Engineer: This site mixes oily side chains with charged ones, so a binder has to cover the first without stranding the second away from water. The target is the YlxR domain-containing protein of Bowdeniella nasicola, and the binder is a nanobody, with both chains numbered sequentially.

Target: MSDVVHVPERTCVGCRTRAPRDQLIRFVLREGRACYDPQAAASGRGAWLHPDETCRQAALRNRGMSRAFRTQVLAIDEITQ

Starting nanobody: QVQLQESGGGLVQTGGSLRLSCKASGRTDDLWNMAWSRQAPGKQREFVASIRVARGSAYYSGSVKGRFTVSRDNAKETVYLQMNDLKPEDSAVYYCAAIVVLLTGGLLLIPYYWGRGTQVTVSS

In silico complex, binder last:
């Protein structure tokens, strides 16, 4: 009765390490923008980021959102690239 | 923008229990995560436990897993840390923290807020 399913893991676009998805901010692609998905429930491919400044800056330097979405991410809302 | 107020610290004997509370107030709609950290004298602050606001998933450091439980009262914007089977090495100032995720003017901001801390002392 203790076979607890662990939360699925995702790769952070900043540091490129895996973490449980509930420890990561989710973004989805909408019309060329990386849109913050606070409930982690919006449809589509997700990009995932640790909620810290180090990983945010690393994702900017390595173009992590654009690579995760396989297209150039033109704006934020949200990304300061 | 977010204020955090811890309570529930004190002096307890080895093997005892304490329950810490952290009340969040202010702009709480964008809370992403609430967490507990602790710092003993001469040591670096270390992660204890966290809870994801949206889904209630809890995470624990290895040193406290099985003994501590983090929970959240959604209606009261309050996070608790139930600490059982306390040991002298659990003595520390315990800090509540909150992570907020904001989008403003196309800019992603991830501000981090800390409470003032509450002392937990576990005697032998």
């Amino acid at each position: 009765m203790s076979d607890v399913v662990h939360v699925p893991e995702r790769t952070c676009v900043g540091c490129r390490t895996r973490a449980p998805r509930d420890q990561l901010i989710r973004f989805v692609l909408r019309e060329g923008r990386a849109c913050y998905d606070p409930q982690a429930a919006a449809s589509g491919r997700g990009a995932w980021l640790h909620p810290d400044e180090t990983c945010r800056q690393a994702a900017l330097r390595n173009r992590g959102m654009s690579r995760a979405f396989r297209t150039q991410v033109l704006a934020i809302d949200e990304i300061t690239q | 923008q977010v204020q955090l107020q811890e309570s529930g610290g004190g002096l307890v004997q080895t093997g005892g229990s304490l329950r810490l509370s952290c009340k969040a107030s202010g702009r709480t709609d964008d809370l992403w995560n609430m967490a507990w950290s602790r710092q003993a004298p001469g040591k670096q602050r270390e992660f204890v436990a966290s809870i994801r606001v949206a889904r209630g998933s809890a995470y624990y450091s290895g040193s406290v897993k099985g003994r501590f439980t983090v929970s959240r009262d959604n209606a009261k914007e309050t996070v608790y840390l139930q600490m059982n089977d306390l040991k002298p090495e659990d003595s520390a100032v315990y800090y509540c923290a909150a992570i907020v995720v904001l989008l403003t003017g196309g800019l992603l901001l991830i501000p981090y807020y800390w409470g003032r801390g509450t002392q937990v002392t576990v005697s032998s």

Analyst: Every structure and binding effect here is computed, not measured.

Engineer: Take the nanobody's Trp32 to Leu and Ile110 to Leu. Trp32, in CDR1, lies against target Gln23, Leu24, Ile25 and Pro51, and Ile110, in CDR3, against target Pro51 and Arg56. Improvement or regression?

Analyst: A predicted regression, with no reliable pose. Leucine may be too small to replace the ring at 32, though either replacement could be responsible.

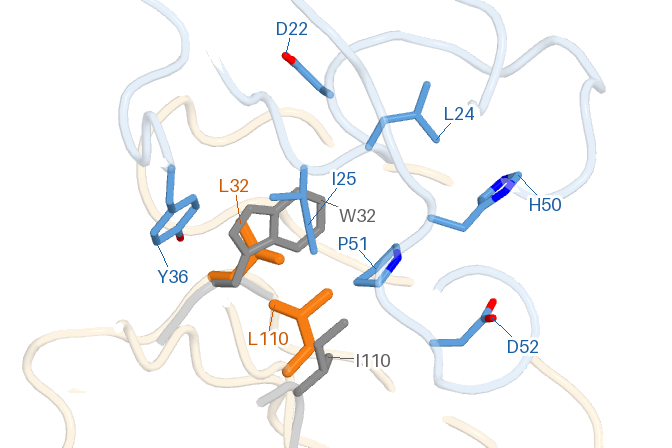
Ile110 to Leu and Trp32 to Leu overlaid on the incumbent's pose near target Ile25 and Pro51, with old side chains gray, new ones orange and target residues blue. Here and below, any dashes link polar atoms that lie close in one sampled model; only those that persist from model to model count as bonds in the text.

Engineer: What happens to affinity with Trp32 to Tyr, Arg55 to Tyr and Ile110 to Phe? Arg55, in CDR2, sits near the target's like-charged Arg21.

Analyst: Predicted affinity falls, and the placement is uncertain. Removing a likely repulsion is not enough in this combination.

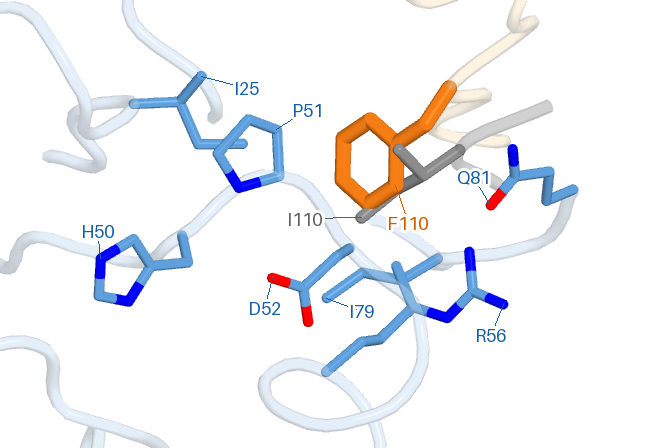
Ile110 to Phe near target Ile25, Pro51 and Arg56.

Engineer: What's the likely effect of Val101 to Ser, Leu103 to Phe and Gly106 to Pro, all in CDR3? Val101 contacts target Ile25 and Tyr36, Leu103 meets Tyr36, Asp77 and Glu78, and Gly106 grazes Ile76.

Analyst: Likely a loss in binding, without a trustworthy pose. Serine gives up nonpolar surface, phenylalanine adds bulk and proline restricts the backbone, so each is suspect.

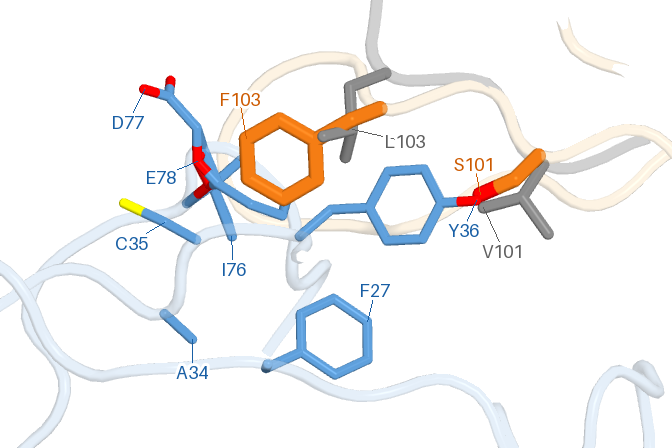
Leu103 to Phe and Val101 to Ser, overlaid near target Tyr36, Asp77 and Glu78.

Engineer: Would Arg55 to Tyr with Val101 to Ala tighten or loosen the grip?

Analyst: Loosen it, in the prediction, and no clear pose emerges. Alanine may leave a gap beside target Ile25 and Tyr36, but the tyrosine could also contribute.

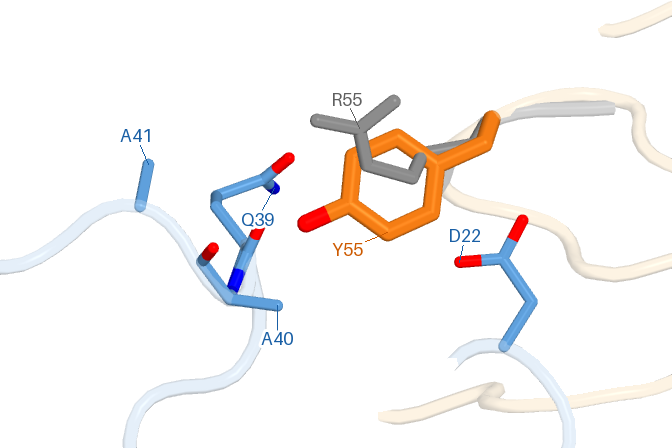
Arg55 to Tyr, overlaid near target Asp22 and Gln39.

Engineer: Is complex formation favoured by Tyr59 to Ala and Leu108 to Glu? Tyr59, in CDR2, rests on target Gln23, and Leu108, in CDR3, on target Phe27 and Arg56.

Analyst: Disfavoured, as modelled, with the docking unresolved. Glutamate might pair with Arg56, but it would bring charge against Phe27, while alanine removes a whole ring.

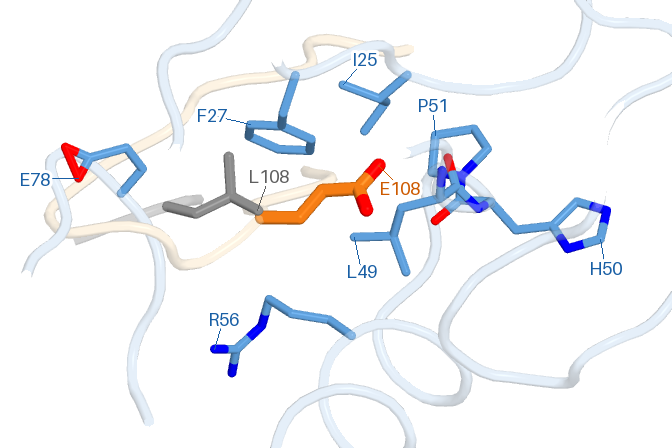
Leu108 to Glu, overlaid near target Phe27 and Arg56.

Engineer: Do Tyr59 to Ile, Gly106 to Tyr and Leu108 to Asn improve on the incumbent?

Analyst: They are a predicted regression, again lacking a dependable pose. Asparagine plausibly suits target Phe27 poorly, though its effect is not isolated.

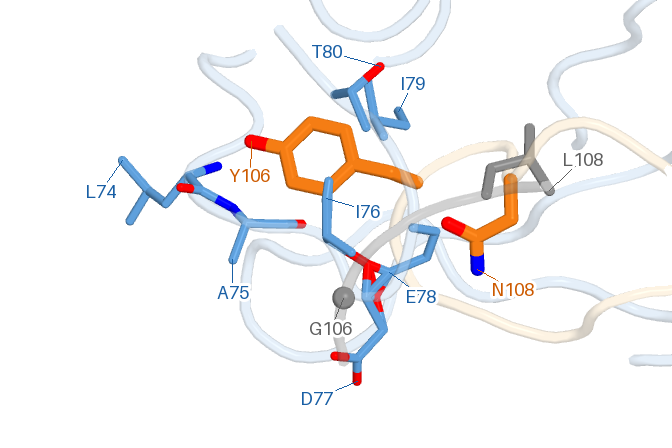
Leu108 to Asn and Gly106 to Tyr, overlaid near target Ile76 and Glu78.

Engineer: How does affinity respond to Ala54 to Val, Ser57 to Ile and Ile110 to Thr? In CDR2, Ala54 brushes target Pro38 and Gln39, and Ser57 hydrogen-bonds to target Asp22.

Analyst: Computed affinity falls, and the pose is in doubt. Isoleucine cannot supply serine's hydroxyl, and threonine offers target Pro51 less nonpolar surface. The starting design remains the incumbent.

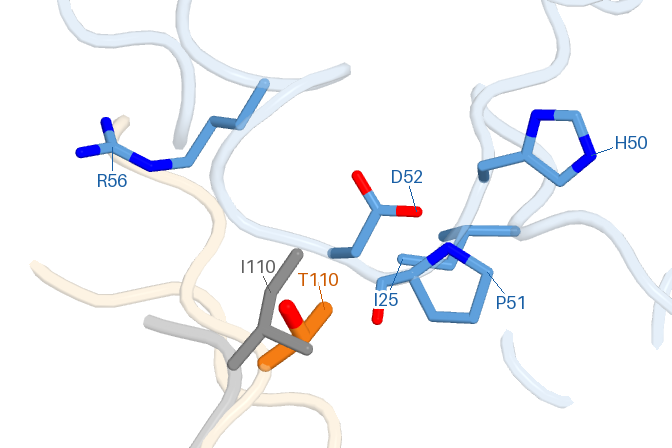
Ile110 to Thr, overlaid near target Pro51 and Arg56.

Engineer: What's the likely effect of Trp32 to Phe, Ala54 to Thr and Arg55 to Leu?

Analyst: Likely a large gain in binding, and all three carry forward. Phe32 keeps tryptophan's partners, and Thr54 still only skims target Pro38 and Gln39. Leu55 settles against target Asp22, and the nanobody's Arg52 adds a hydrogen bond to that residue's backbone. Relief of the repulsion with Arg21 may help, but both Tyr55 variants also removed that charge and fared worse. The credit belongs to the combination.

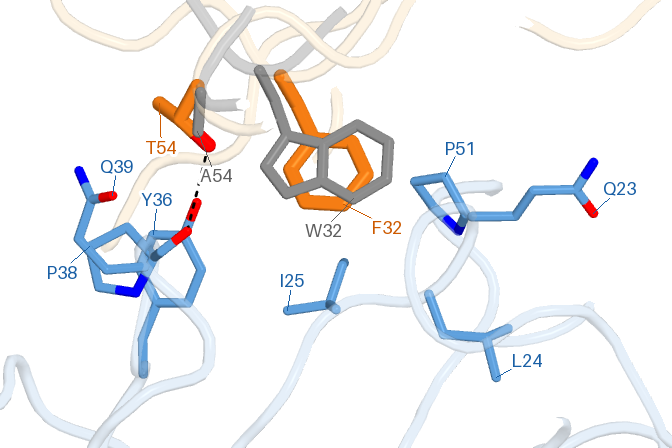
Trp32 to Phe and Ala54 to Thr near target Ile25, Pro38 and Pro51.

Engineer: On that incumbent, would Phe32 to Ile and Leu108 to Val tighten or loosen the grip? Phe32 covers the patch around target Ile25, and Leu108 reaches Phe27 and Arg56.

Analyst: The prediction loosens it sharply and finds no settled pose. Both replacements stay oily but shrink and branch near the backbone, suggesting that reach and shape matter too.

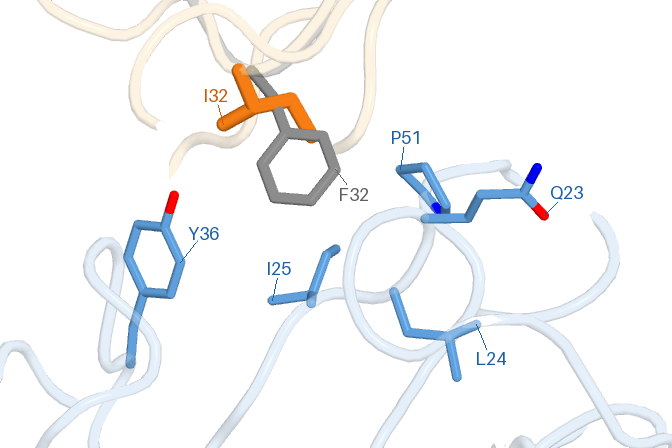
Phe32 to Ile, overlaid near target Leu24, Ile25 and Pro51.

Engineer: Is the complex favoured by Arg52 to Met, Ser57 to Asp and Ile99 to Val? Arg52 bonds to the target backbone at Asp22 and Pro38, Ser57 bonds to Asp22, and Ile99, in CDR3, just reaches Pro51.

Analyst: Strongly disfavoured in the prediction, with no credible placement. Methionine cannot make arginine's hydrogen bonds, and aspartate would face another negative charge. Either could be costly.

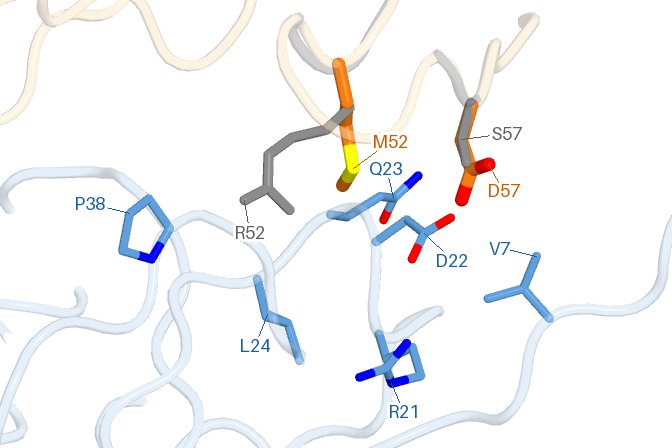
Arg52 to Met and Ser57 to Asp, overlaid near target Asp22 and Pro38.

Engineer: Are Asn33 to Ile and Tyr112 to Arg an improvement or a regression? Asn33, in CDR1, grazes target Pro51. Tyr112, in CDR3, hydrogen-bonds to Pro51's backbone and leans on target Asp52.

Analyst: A predicted improvement, and both join the incumbent. Ile33 lightly touches target Gln23 and Pro51, Arg112 only brushes Pro51, and Phe32 loses Gln23. These contacts don't explain the gain, though arginine's charge may suit nearby Asp52.

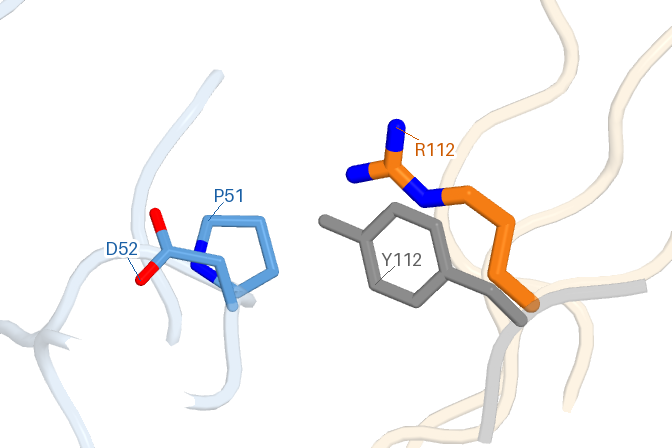
Tyr112 to Arg beside target Pro51 and Asp52.

Engineer: What happens to affinity with Phe32 to Arg and Ile110 to Thr? Phe32 now contacts target Leu24, Ile25 and Pro51, and Ile110 spans Ile25, Pro51, Asp52 and Arg56.

Analyst: Predicted affinity falls steeply, leaving no convincing pose. Both put polar groups on a shared nonpolar patch, probably shedding water with little in return.

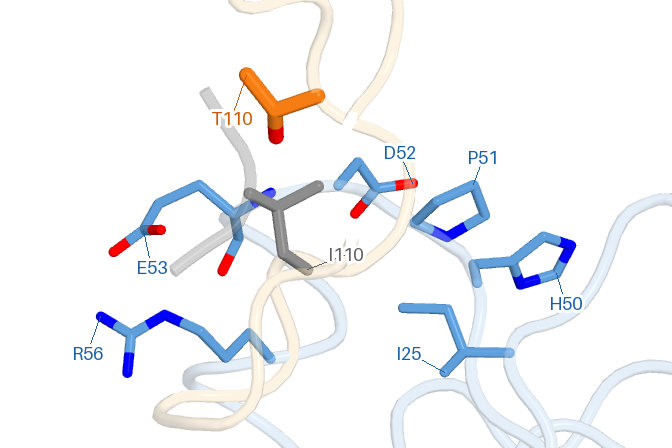
Ile110 to Thr, overlaid near target Ile25, Pro51 and Asp52.

Engineer: What's the likely effect of Leu55 to Ile, Tyr59 to Trp and Ile110 to Phe? Leu55 lies against target Asp22 and Gln39, and Tyr59 against Pro20 and Gln23.

Analyst: Likely a large loss in binding, and the pose shifts. Trp59 keeps its partners, but Ile55 hardly reaches Asp22 and Phe110 loses Arg56. Phe32 leaves target Leu24, Leu103 leaves Ile76, and Arg52 loses its bond to Pro38. Ile99 gains packing on Pro51, and Leu108 gains Tyr36 and a backbone hydrogen bond with Glu78. These apparently fail to compensate, perhaps because the larger rings displace the nanobody.

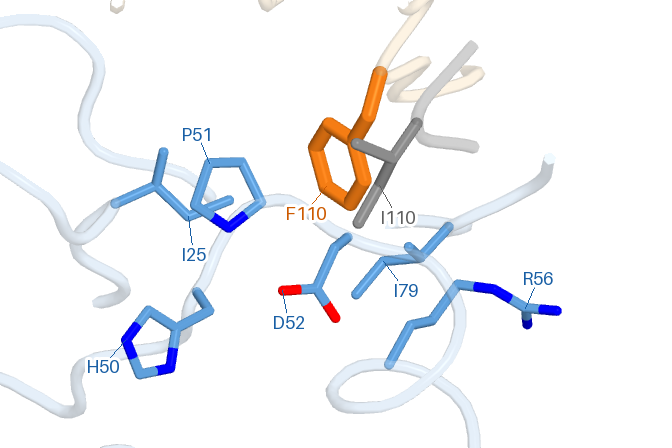
Ile110 to Phe among target Ile25, Pro51, Asp52 and Arg56.

Engineer: Would Phe32 to Val, Leu55 to Arg and Leu108 to Met tighten or loosen the grip?

Analyst: Loosen it greatly, as computed, with the pose undetermined. Valine removes the ring at 32, and arginine could restore the repulsion with target Arg21. Methionine cannot be judged separately.

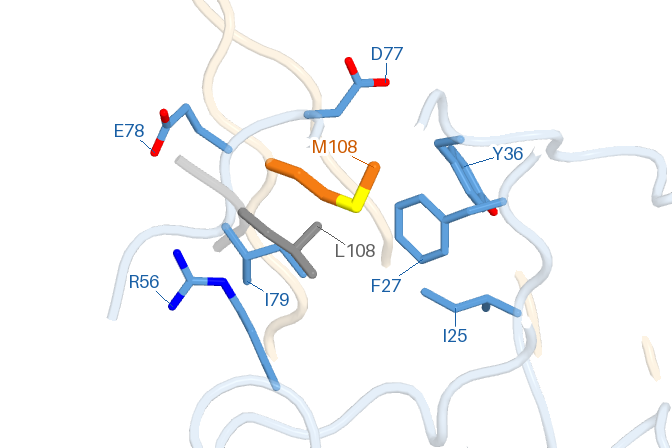
Leu108 to Met near target Phe27, Tyr36 and Arg56.

Engineer: Is the complex favoured by Leu31 to Ile alone? This CDR1 residue has no steady target contact.

Analyst: Strongly disfavoured, according to the prediction. Ile31 makes no lasting contact either, while Ile33 gains packing on target Gln23 and Ile99 on Pro51. The contacts don't account for the loss. Branching near the backbone might alter the loop that presents Phe32.

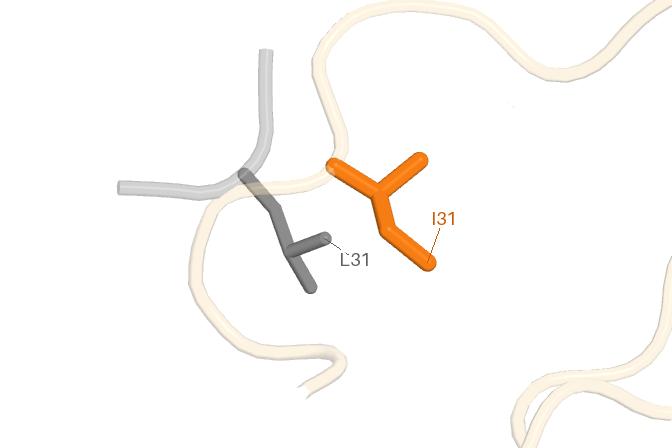
Leu31 to Ile, with no target residue close enough to draw.

Engineer: Is Leu102 to Arg alone an improvement or a regression? This CDR3 residue also lacks a steady target contact.

Analyst: A predicted improvement, and it is kept. Arg102 gains no consistent partner, so contacts offer no explanation. It may suit a water-facing position, or be drawn from a distance to the target's acidic residues.

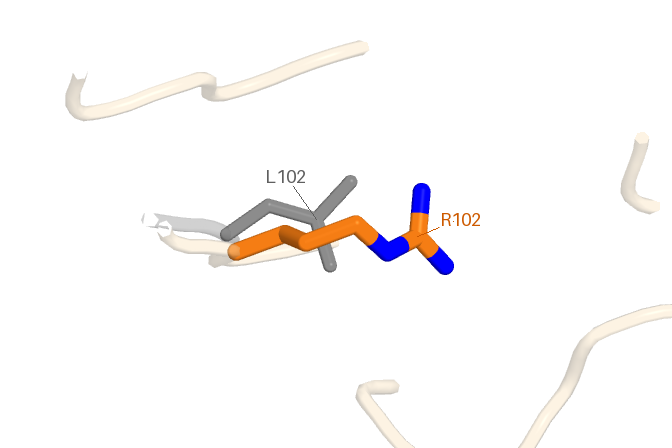
Leu102 to Arg, with no target residue close enough to draw.

Engineer: Which design is best overall?

Analyst: That variant, carrying Phe32, Ile33, Thr54, Leu55, Arg102 and Arg112. Its predicted binding is far better than the start's, with a confidently modelled interface in which Arg112 hydrogen-bonds to the backbone of target Pro51.

Final nanobody: QVQLQESGGGLVQTGGSLRLSCKASGRTDDLFIMAWSRQAPGKQREFVASIRVTLGSAYYSGSVKGRFTVSRDNAKETVYLQMNDLKPEDSAVYYCAAIVVRLTGGLLLIPRYWGRGTQVTVSS

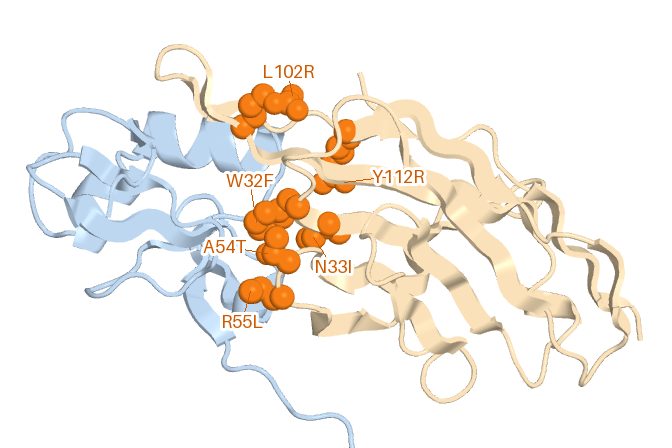
The final complex, with the target pale blue, the nanobody pale orange and side chains that differ from the start as orange spheres.

Engineer: So what does this target want from a binder?

Analyst: The predictions favour a closely fitted nonpolar core: Phe32 and Ile110 over target Ile25 and Pro51, Val101 and Leu103 against Tyr36, and Leu108 on Phe27. Around target Asp22, they favour hydrogen-bond donors at 52 and 57, with Leu55 and Tyr59 packing alongside. At the edges, they favour arginine at 102 and 112 and keeping Leu31.

They argue against smaller or polar core residues, a bulky ring at 110, acid facing Asp22, positive charge near Arg21, and assuming that leucine and isoleucine are interchangeable. Only the replacements at 31 and 102 appear alone, so the other preferences are inferred from combinations.